Mutating a minibinder against the Lj965 prophage protein

How can a small binder grip a surface rich in charged and polar side chains? On the bacterial Lj965 prophage protein, the site consists of strands and loops where arginines, lysines and histidines surround a few nonpolar residues. Polar groups buried there need partners to replace the water they lose, and nonpolar groups need a close fit.

Target sequence: MADMHLTQAEADALLAMAKHRSDEERYDFPMGGQSLSIPLRSHDHREHFLLDLHRARINLAKVKFQSRARQVVVLARLDLGGAPHRNPDDTEVPAPHLHLYREGYGHRWAYPVPAERFRDVADLWRTLEDFMAYCNIVEPPIIERGLFT

Starting binder, 74 residues: QKELKKVSKDIAYLMLYSDFEFYDDDDDDVSEAKVDKLADALQKFLQSRGITAKDLQDSENIFKAMKEFKKALQ

Folding the sequences together gives this model.
Amino acid sequence: MADMHLTQAEADALLAMAKHRSDEERYDFPMGGQSLSIPLRSHDHREHFLLDLHRARINLAKVKFQSRARQVVVLARLDLGGAPHRNPDDTEVPAPHLHLYREGYGHRWAYPVPAERFRDVADLWRTLEDFMAYCNIVEPPIIERGLFT
Amino acid sequence: QKELKKVSKDIAYLMLYSDFEFYDDDDDDVSEAKVDKLADALQKFLQSRGITAKDLQDSENIFKAMKEFKKALQ
């Protein structure tokens, strides 16, 4: 099995693992058409993660937040704006939706955004904070909030 | 091989859906046909470099292969 094919227990453990910024770099919240990939690590430095942020160039309401383990395993991705997602069972989930790793499917499955974890998806900054909490990023990277985030 | 084809499809899906520097953000229509087409190109690339499915059992090797493949597409 390729290392990107985790058991559900492994993926769940990586998603739940406490994550810390790997550097003290200052990052700006992405402007239209921009992406960030920010390194994170486990407390013991044995696991490595990326926090990915992207904002669409034309539709500025189309934003994605993503957490990856080991550079190639998408643990969670939150899509704000954009088109509905078609799941492997042929159902559709409109945006906003949350992709979660599912053994045998990678991140092909999306679900409605849980309202108890994401309080205000129209507020991009709050949603980023909620996404980081969802991924258990306990020592978040230094991201500068823009005037219009 | 069938194993390499499977890994190539998973990597192609990752590239098209989750690699934001590769992914065309203004294209919401990422079909299975696009994934299959990229996966076929990736499989041929890996074969030309002598990279096997066994080599791609390590995430670091997957990441390196993705980087080299992206260069080859430019």
């Amino acid at each position: 099995m390729a290392d990107m094919h985790l058991t559900q227990a492994e993926a769940d453990a990586l998603l739940a693992m406490a994550k810390h910024r790997s550097d003290e770099e200052r990052y700006d919240f992405p402007m239209g058409g921009q992406s960030l990939s920010i390194p994170l690590r486990s407390h013991d430095h044995r696991e490595h993660f990326l926090l990915d942020l992207h904002r669409a160039r034309i539709n500025l309401a189309k934003v994605k937040f993503q957490s990856r383990a080991r550079q190639v395993v998408v643990l969670a991705r939150l899509d704000l704006g954009g088109a509905p997602h078609r799941n492997p069972d042929d159902t559709e989930v409109p945006a906003p939706h949350l992709h979660l790793y599912r053994e045998g499917y990678g991140h092909r499955w999306a679900y409605p955004v849980p309202a108890e974890r994401f309080r205000d998806v129209a507020d991009l900054w709050r949603t980023l904070e909620d996404f980081m909490a969802y991924c258990n990023i306990v020592e978040p990277p230094i991201i500068e909030r823009g005037l219009f985030t | 091989q069938k194993e390499l084809k499977k890994v190539s499809k998973d990597i192609a899906y990752l590239m098209l859906y989750s690699d934001f520097e590769f992914y065309d953000d203004d294209d919401d229509d990422v079909s299975e046909a696009k994934v299959d087409k990229l996966a076929d190109a990736l499989q041929k690339f890996l074969q030309s470099r002598g990279i096997t499915a066994k080599d791609l059992q390590d995430s670091e090797n997957i990441f390196k292969a993705m980087k080299e493949f992206k260069k080859a597409l430019q």

Each step mutated the baseline, meaning the best binder so far, and was compared with it. All structures and binding effects here are computed estimates, and only experiments could confirm them.

1. Ser18Asn/Asp26Val underperformed the baseline in silico and was dropped. In the binder's first helix, Asn18 kept serine's hydrogen bonds to target Gln66 and His107 and added packing against Val74 and His107. In the following loop, Val26 lost aspartate's contact with target Ile58, while binder Asp10 lost its salt bridge to target Arg108. Either mutation could have been responsible.

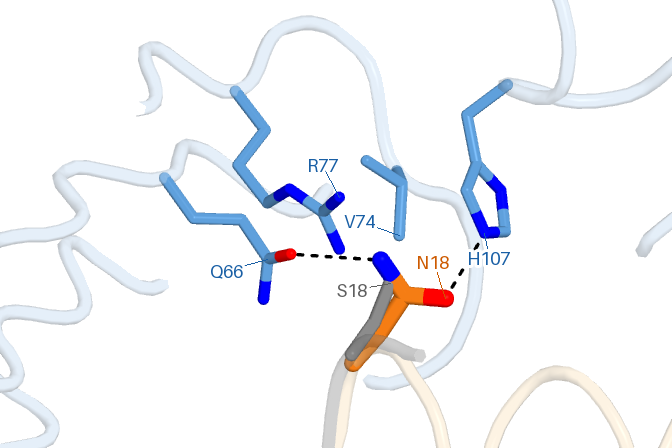
Ser18Asn near target Gln66, Val74, Arg77 and His107, with the old side chain gray, the new one orange and target residues blue. These views use one predicted model apiece and draw its polar contacts as dashes; the discussion ignores those that don't recur across predictions.

2. Ser59Tyr underperformed by a wide margin and was discarded. In the fourth helix, serine had touched only target Asp3, whereas tyrosine also reached Met4, Arg70, Val72 and Val73 and hydrogen-bonded to the target backbone. However, binder Asp10 lost its hydrogen bond to target His5, and binder Ser18 its side-chain bonds to Gln66 and His107. In this background, accommodating the ring may have disturbed the first helix.

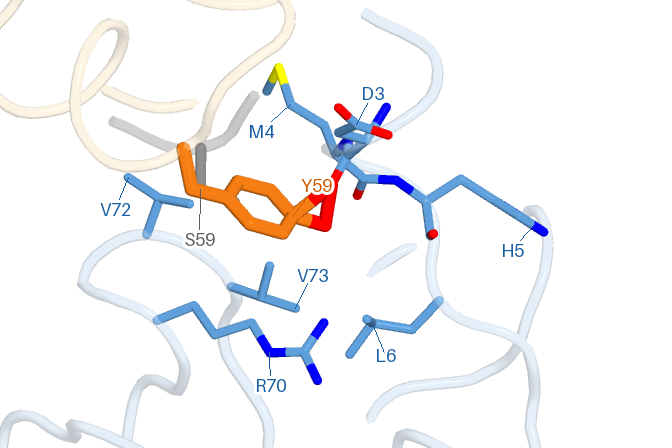
Ser59Tyr beside target Asp3, Met4, His5, Arg70 and Val72.

3. Leu14Glu/Phe20Leu/Asp25Ser fell far below the baseline and was rejected. No reliable binding arrangement emerged. Leu14, in the first helix, had rested on target Val72; in the loop, Phe20 had lain against Asp52, His54, Lys64 and Gln66, and Asp25's backbone had bonded to Lys62. A charge beside valine was plausibly costly, but its effect was not isolated.

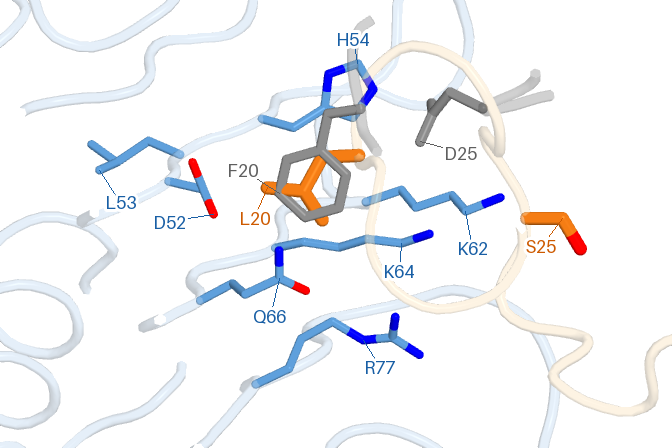
Phe20Leu and Asp25Ser with target Asp52, His54, Lys62, Lys64 and Gln66.

4. Asp10Thr/Ser18Trp/Ser59Phe also underperformed badly, leaving the baseline in place. The complex could not be modelled with confidence. Threonine removed the first-helix charge that had paired with target Arg108, while large rings replaced serines facing Gln66 and Asp3. Crowding was one possible explanation.

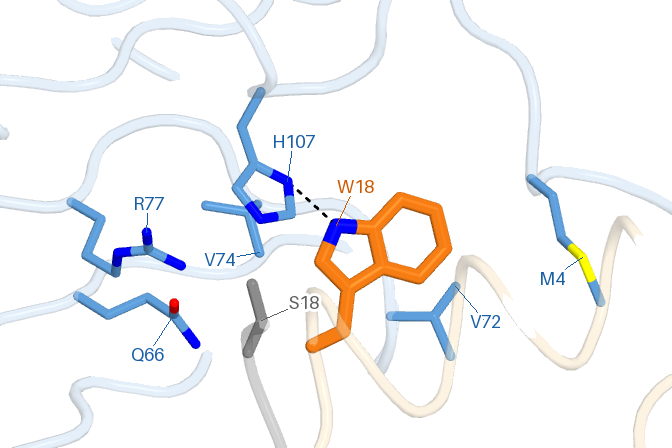
Ser18Trp among target Gln66, Val74, Arg77 and His107.

5. Ser18Gly outperformed the starting design in silico and became the baseline. Glycine gave up serine's side-chain hydrogen bonds but kept the backbone bond to target Gln66, and binder Tyr17 gained a backbone bond to target His107. Although glycine usually destabilizes helices, removing the side chain here may have let the helix sit closer to the target.

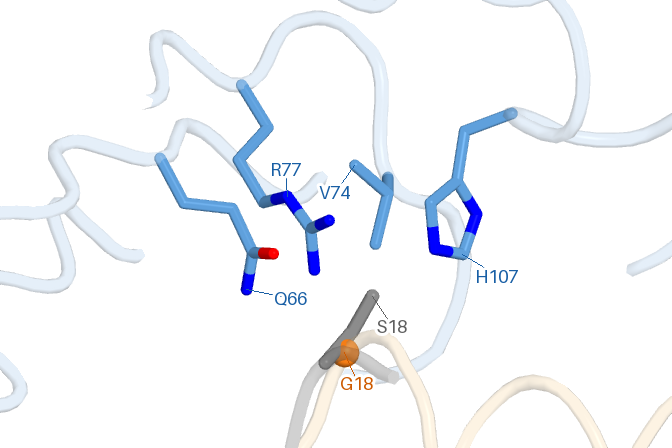
Ser18Gly with target Gln66, Val74, Arg77 and His107.

6. With Phe20Arg, the binder greatly underperformed, and the mutation was abandoned. The loop phenylalanine had nestled among target Asp52, Leu53, His54, Lys64, Gln66 and Arg77; arginine yielded no dependable placement. Exchanging a nonpolar ring for a positive charge near lysine and arginine probably sacrificed packing and added repulsion.

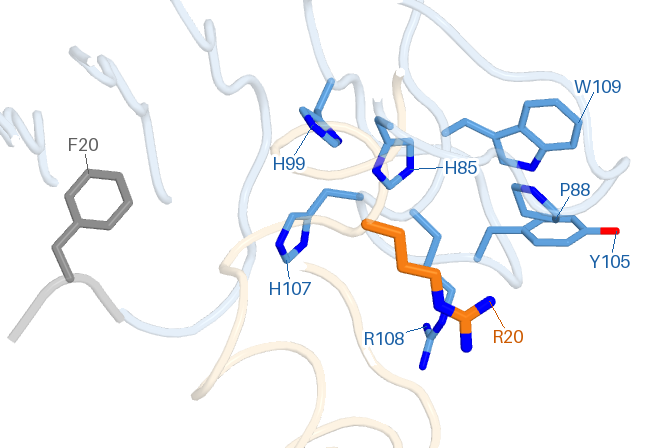
Phe20Arg overlaid on the baseline's pose, with target His85, Tyr105, His107 and Arg108.

7. Asp29Tyr performed about level with the baseline and was not adopted. This loop aspartate had no persistent target partner, and tyrosine only grazed Arg86. Binder Asp25 gained a salt bridge to target Arg77, without evident benefit. The ring apparently found little surface to cover.

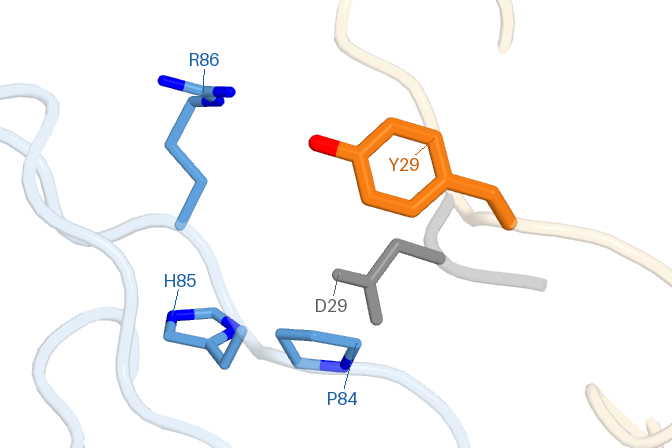
Asp29Tyr near target Pro84, His85 and Arg86.

8. Asp10Gln/Ile11Thr/Glu60Ile underperformed severely and was set aside. Its position on the target was uncertain. Asp10 and Ile11 of the first helix had both contacted target Met4, Asp10 had hydrogen-bonded to His5, and Glu60 of the fourth helix had bonded to Gln71. Less nonpolar cover for methionine or a lost polar partner could have mattered.

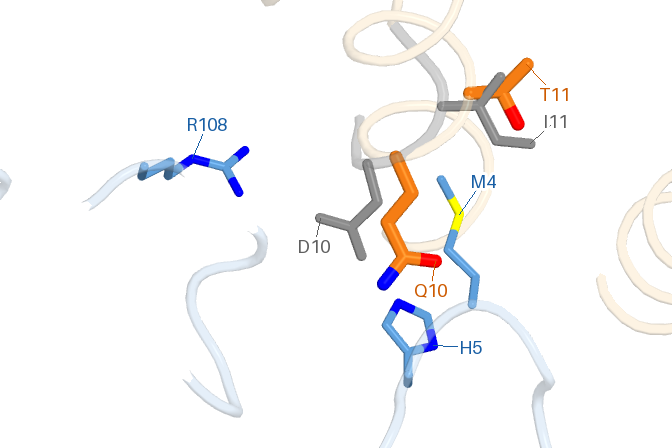
Asp10Gln and Ile11Thr overlaid on the baseline's pose, beside target Met4, His5 and Arg108.

9. Leu14Phe/Tyr17Asp outperformed the baseline, and both first-helix mutations were carried forward. Leucine had touched target Met4 and Val72, whereas phenylalanine spanned Arg68, Val72 and Val74. Asp17 retained the backbone bond to target Arg77, added a salt bridge to it, and both hydrogen-bonded to and packed against His107. A ring over valines and an acid beside arginine each made chemical sense, though their contributions were not separated.

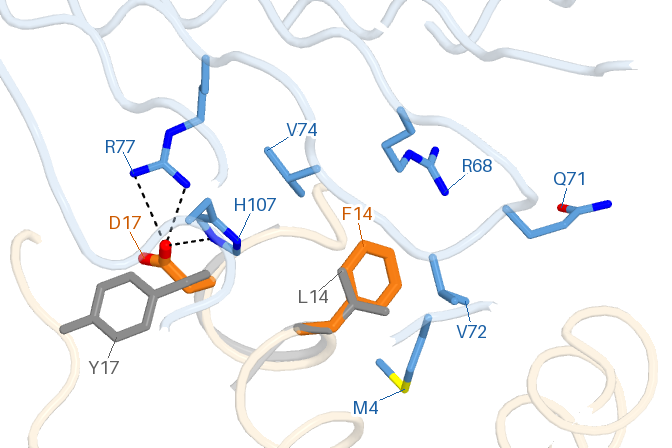
Tyr17Asp and Leu14Phe with target Arg68, Val72, Val74, Arg77 and His107.

10. Phe20Arg/Phe63His came out far behind in silico, so neither mutation was kept. No convincing complex was predicted. Phe63, in the fourth helix, had leaned on target Gln71, and Phe20 had covered the patch around His54 and Lys64. Since Phe20Arg alone had been so damaging earlier, this step said little about histidine.

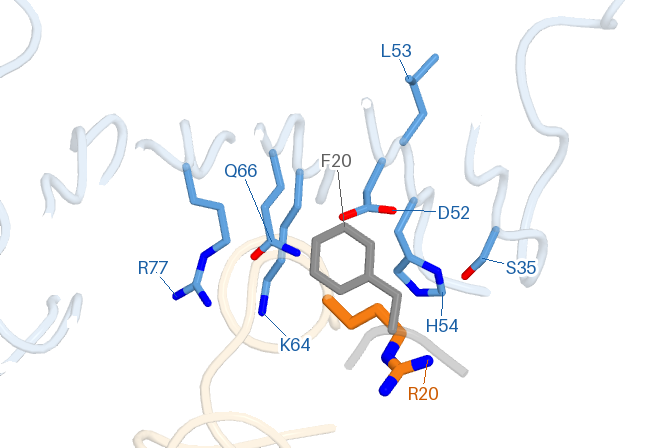
Phe20Arg overlaid on the baseline's pose, among target Asp52, His54, Lys64, Gln66 and Arg77.

11. Asp25Glu/Ser59Tyr/Phe63Trp outperformed the baseline and replaced it. The longer Glu25 hydrogen-bonded to target His54, which aspartate had merely touched, kept a bond to the Arg57 backbone, and bonded through its own backbone to Lys62. Tyr59 lost serine's side-chain bond to target Asp3 but extended its packing from Asp3 and Arg70 to Gln71. Trp63 reached target Val72 as well as Gln71. Ser59Tyr had been harmful in step 2, so either its surroundings now suited it or the accompanying mutations outweighed its cost.

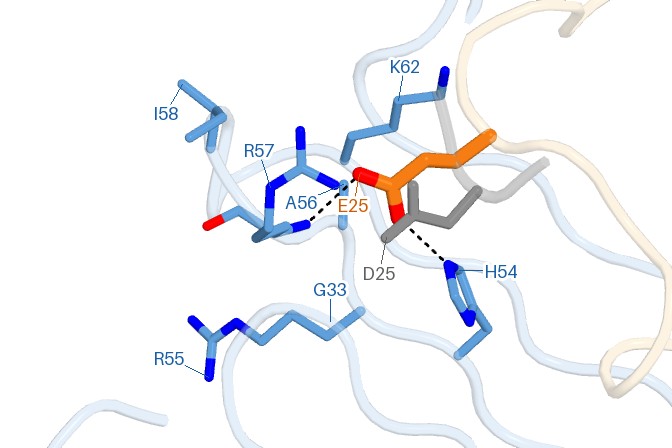
Asp25Glu beside target His54, Ala56, Arg57 and Lys62.

12. Tyr13Leu/Gly18Val/Asp29Gln heavily underperformed and was not retained. In the first helix, Leu13 lost tyrosine's packing on target His107 and Arg108. Val18 added contact with target Val74, but binder Asp10 and Ile11 came away from Met4, suggesting a displaced helix. Gln29 only brushed target Pro84, whereas aspartate had by now been hydrogen-bonding to His85 and the Arg86 backbone.

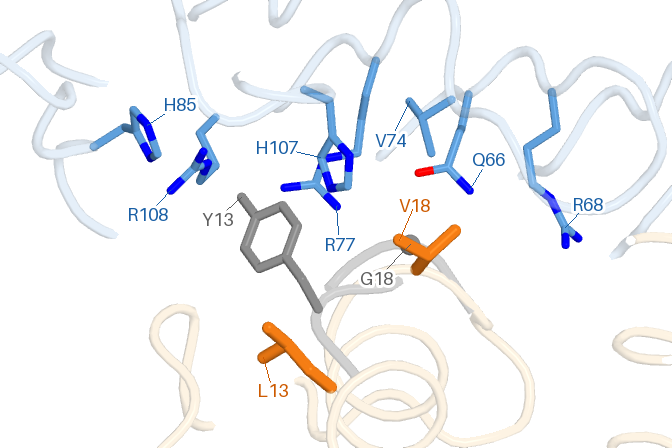
Gly18Val and Tyr13Leu with target Gln66, Val74, His107 and Arg108.

13. For Phe14Leu/Tyr59Pro, the result was an underperformance, and the baseline stood. Leu14 returned to target Met4 and Val72, leaving Arg68 and Val74. Pro59 lost the contact with target Gln71 and the backbone bond to Asp3, the latter perhaps because proline lacks an amide hydrogen. Either loss could have explained the decline.

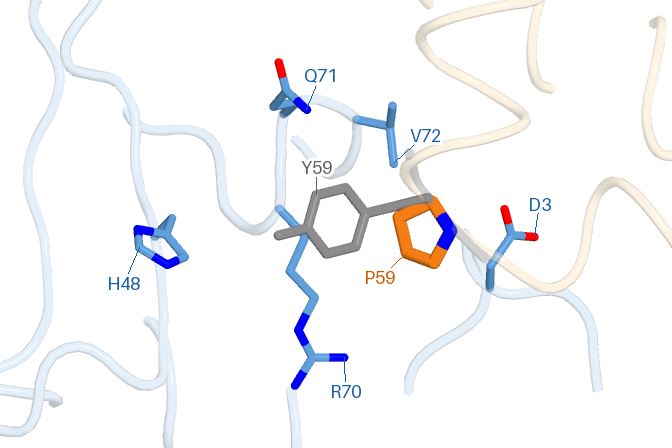
Tyr59Pro near target Asp3, Arg70, Gln71 and Val72.

14. Gly18Asp/Asp58Glu underperformed dramatically and was discarded. The prediction offered no trustworthy arrangement. Aspartate introduced bulk and charge where glycine's backbone had met target Gln66, plausibly obstructing a close approach. In the loop before the fourth helix, Glu58 preserved a negative charge that had sat unfavorably near target Asp3.

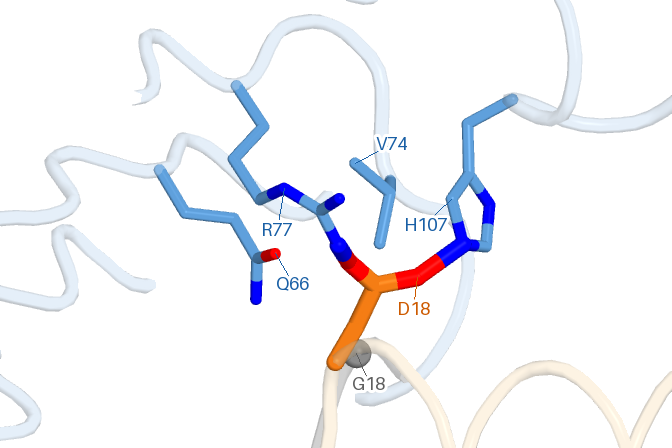
Gly18Asp among target Gln66, Val74, Arg77 and His107.

15. Asp29Asn/Trp63Asn roughly matched the baseline, which was retained. Asn29 kept the hydrogen bonds to target His85 and the Arg86 backbone and added one to the Pro84 backbone. Asn63 still touched target Gln71 but no longer Val72, and binder Asp10 lost its bond to target His5. Gains and losses may have cancelled, or these contacts may have mattered little.

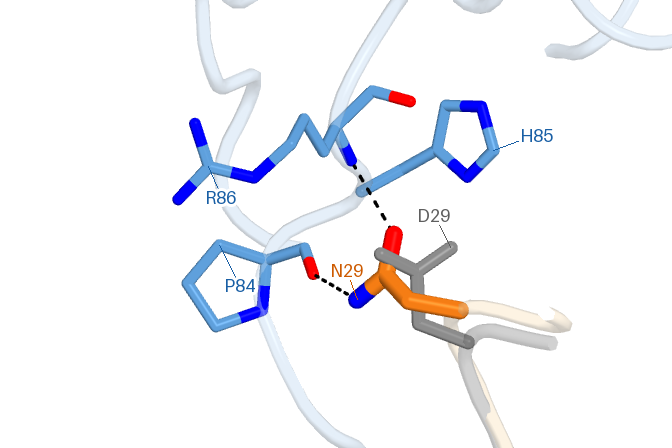
Asp29Asn with target Pro84, His85 and Arg86.

16. Phe20Leu/Ile62Val made little difference in silico and was not carried forward. Leu20 kept target His54, Lys64 and Gln66, lost Asp52, Leu53 and Arg77, and gained a backbone bond to Ser35. In the fourth helix, Val62 covered target Met4 and Val72 as isoleucine had. Smaller nonpolar residues seemed tolerable, suggesting that Phe20Leu was not the main problem in step 3.

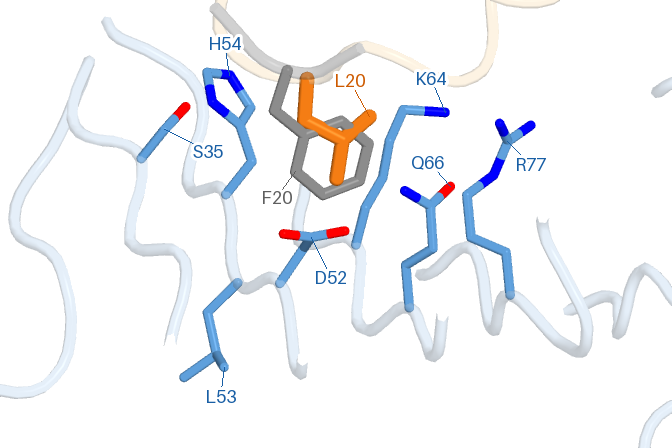
Phe20Leu among target Ser35, His54, Lys64 and Gln66.

The best design came from step 11 and carried Leu14Phe/Tyr17Asp/Ser18Gly/Asp25Glu/Ser59Tyr/Phe63Trp. It far outperformed the starting binder in silico, with a confidently predicted interface.

Final binder: QKELKKVSKDIAYFMLDGDFEFYDEDDDDVSEAKVDKLADALQKFLQSRGITAKDLQDYENIWKAMKEFKKALQ

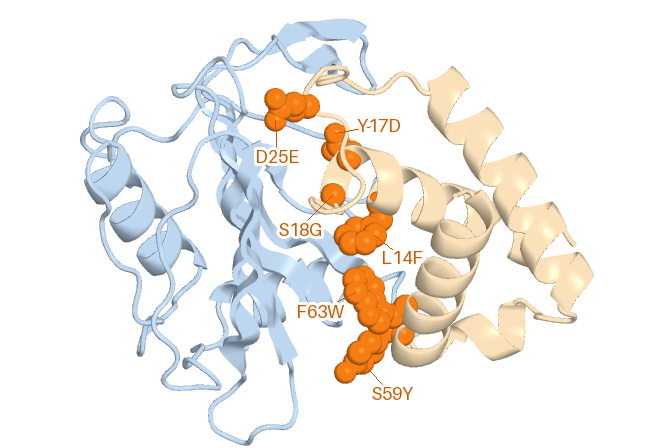
The final complex, with the target pale blue, the binder pale orange and side chains that differ from the start as orange spheres.

The predictions favored a first helix lying close against the target. Glycine at binder position 18, facing target Gln66, was the only improvement isolated in a single mutation, and every variant with a residue larger than serine there underperformed, though always alongside other changes. Around it, the favored design placed Phe14 over target Val72 and Val74, Asp17 against Arg77 and His107, and Tyr13 on His107 and Arg108.

The predictions also favored a nonpolar residue at binder position 20, either phenylalanine or, in the combination tested, leucine. Nearby loop acids complemented the target, with Glu25 bonding to His54 and Asp28 pairing with Lys62 and Lys64. Binder positions 11 and 62 supplied nonpolar cover for target Met4. Tyr59 and Trp63 packed around target Gln71, although tyrosine's value was uncertain and tryptophan appeared replaceable. The predictions argued most clearly against arginine at binder position 20, and more tentatively against bulk at 18, charge at 14, and added contacts that unseat the first helix.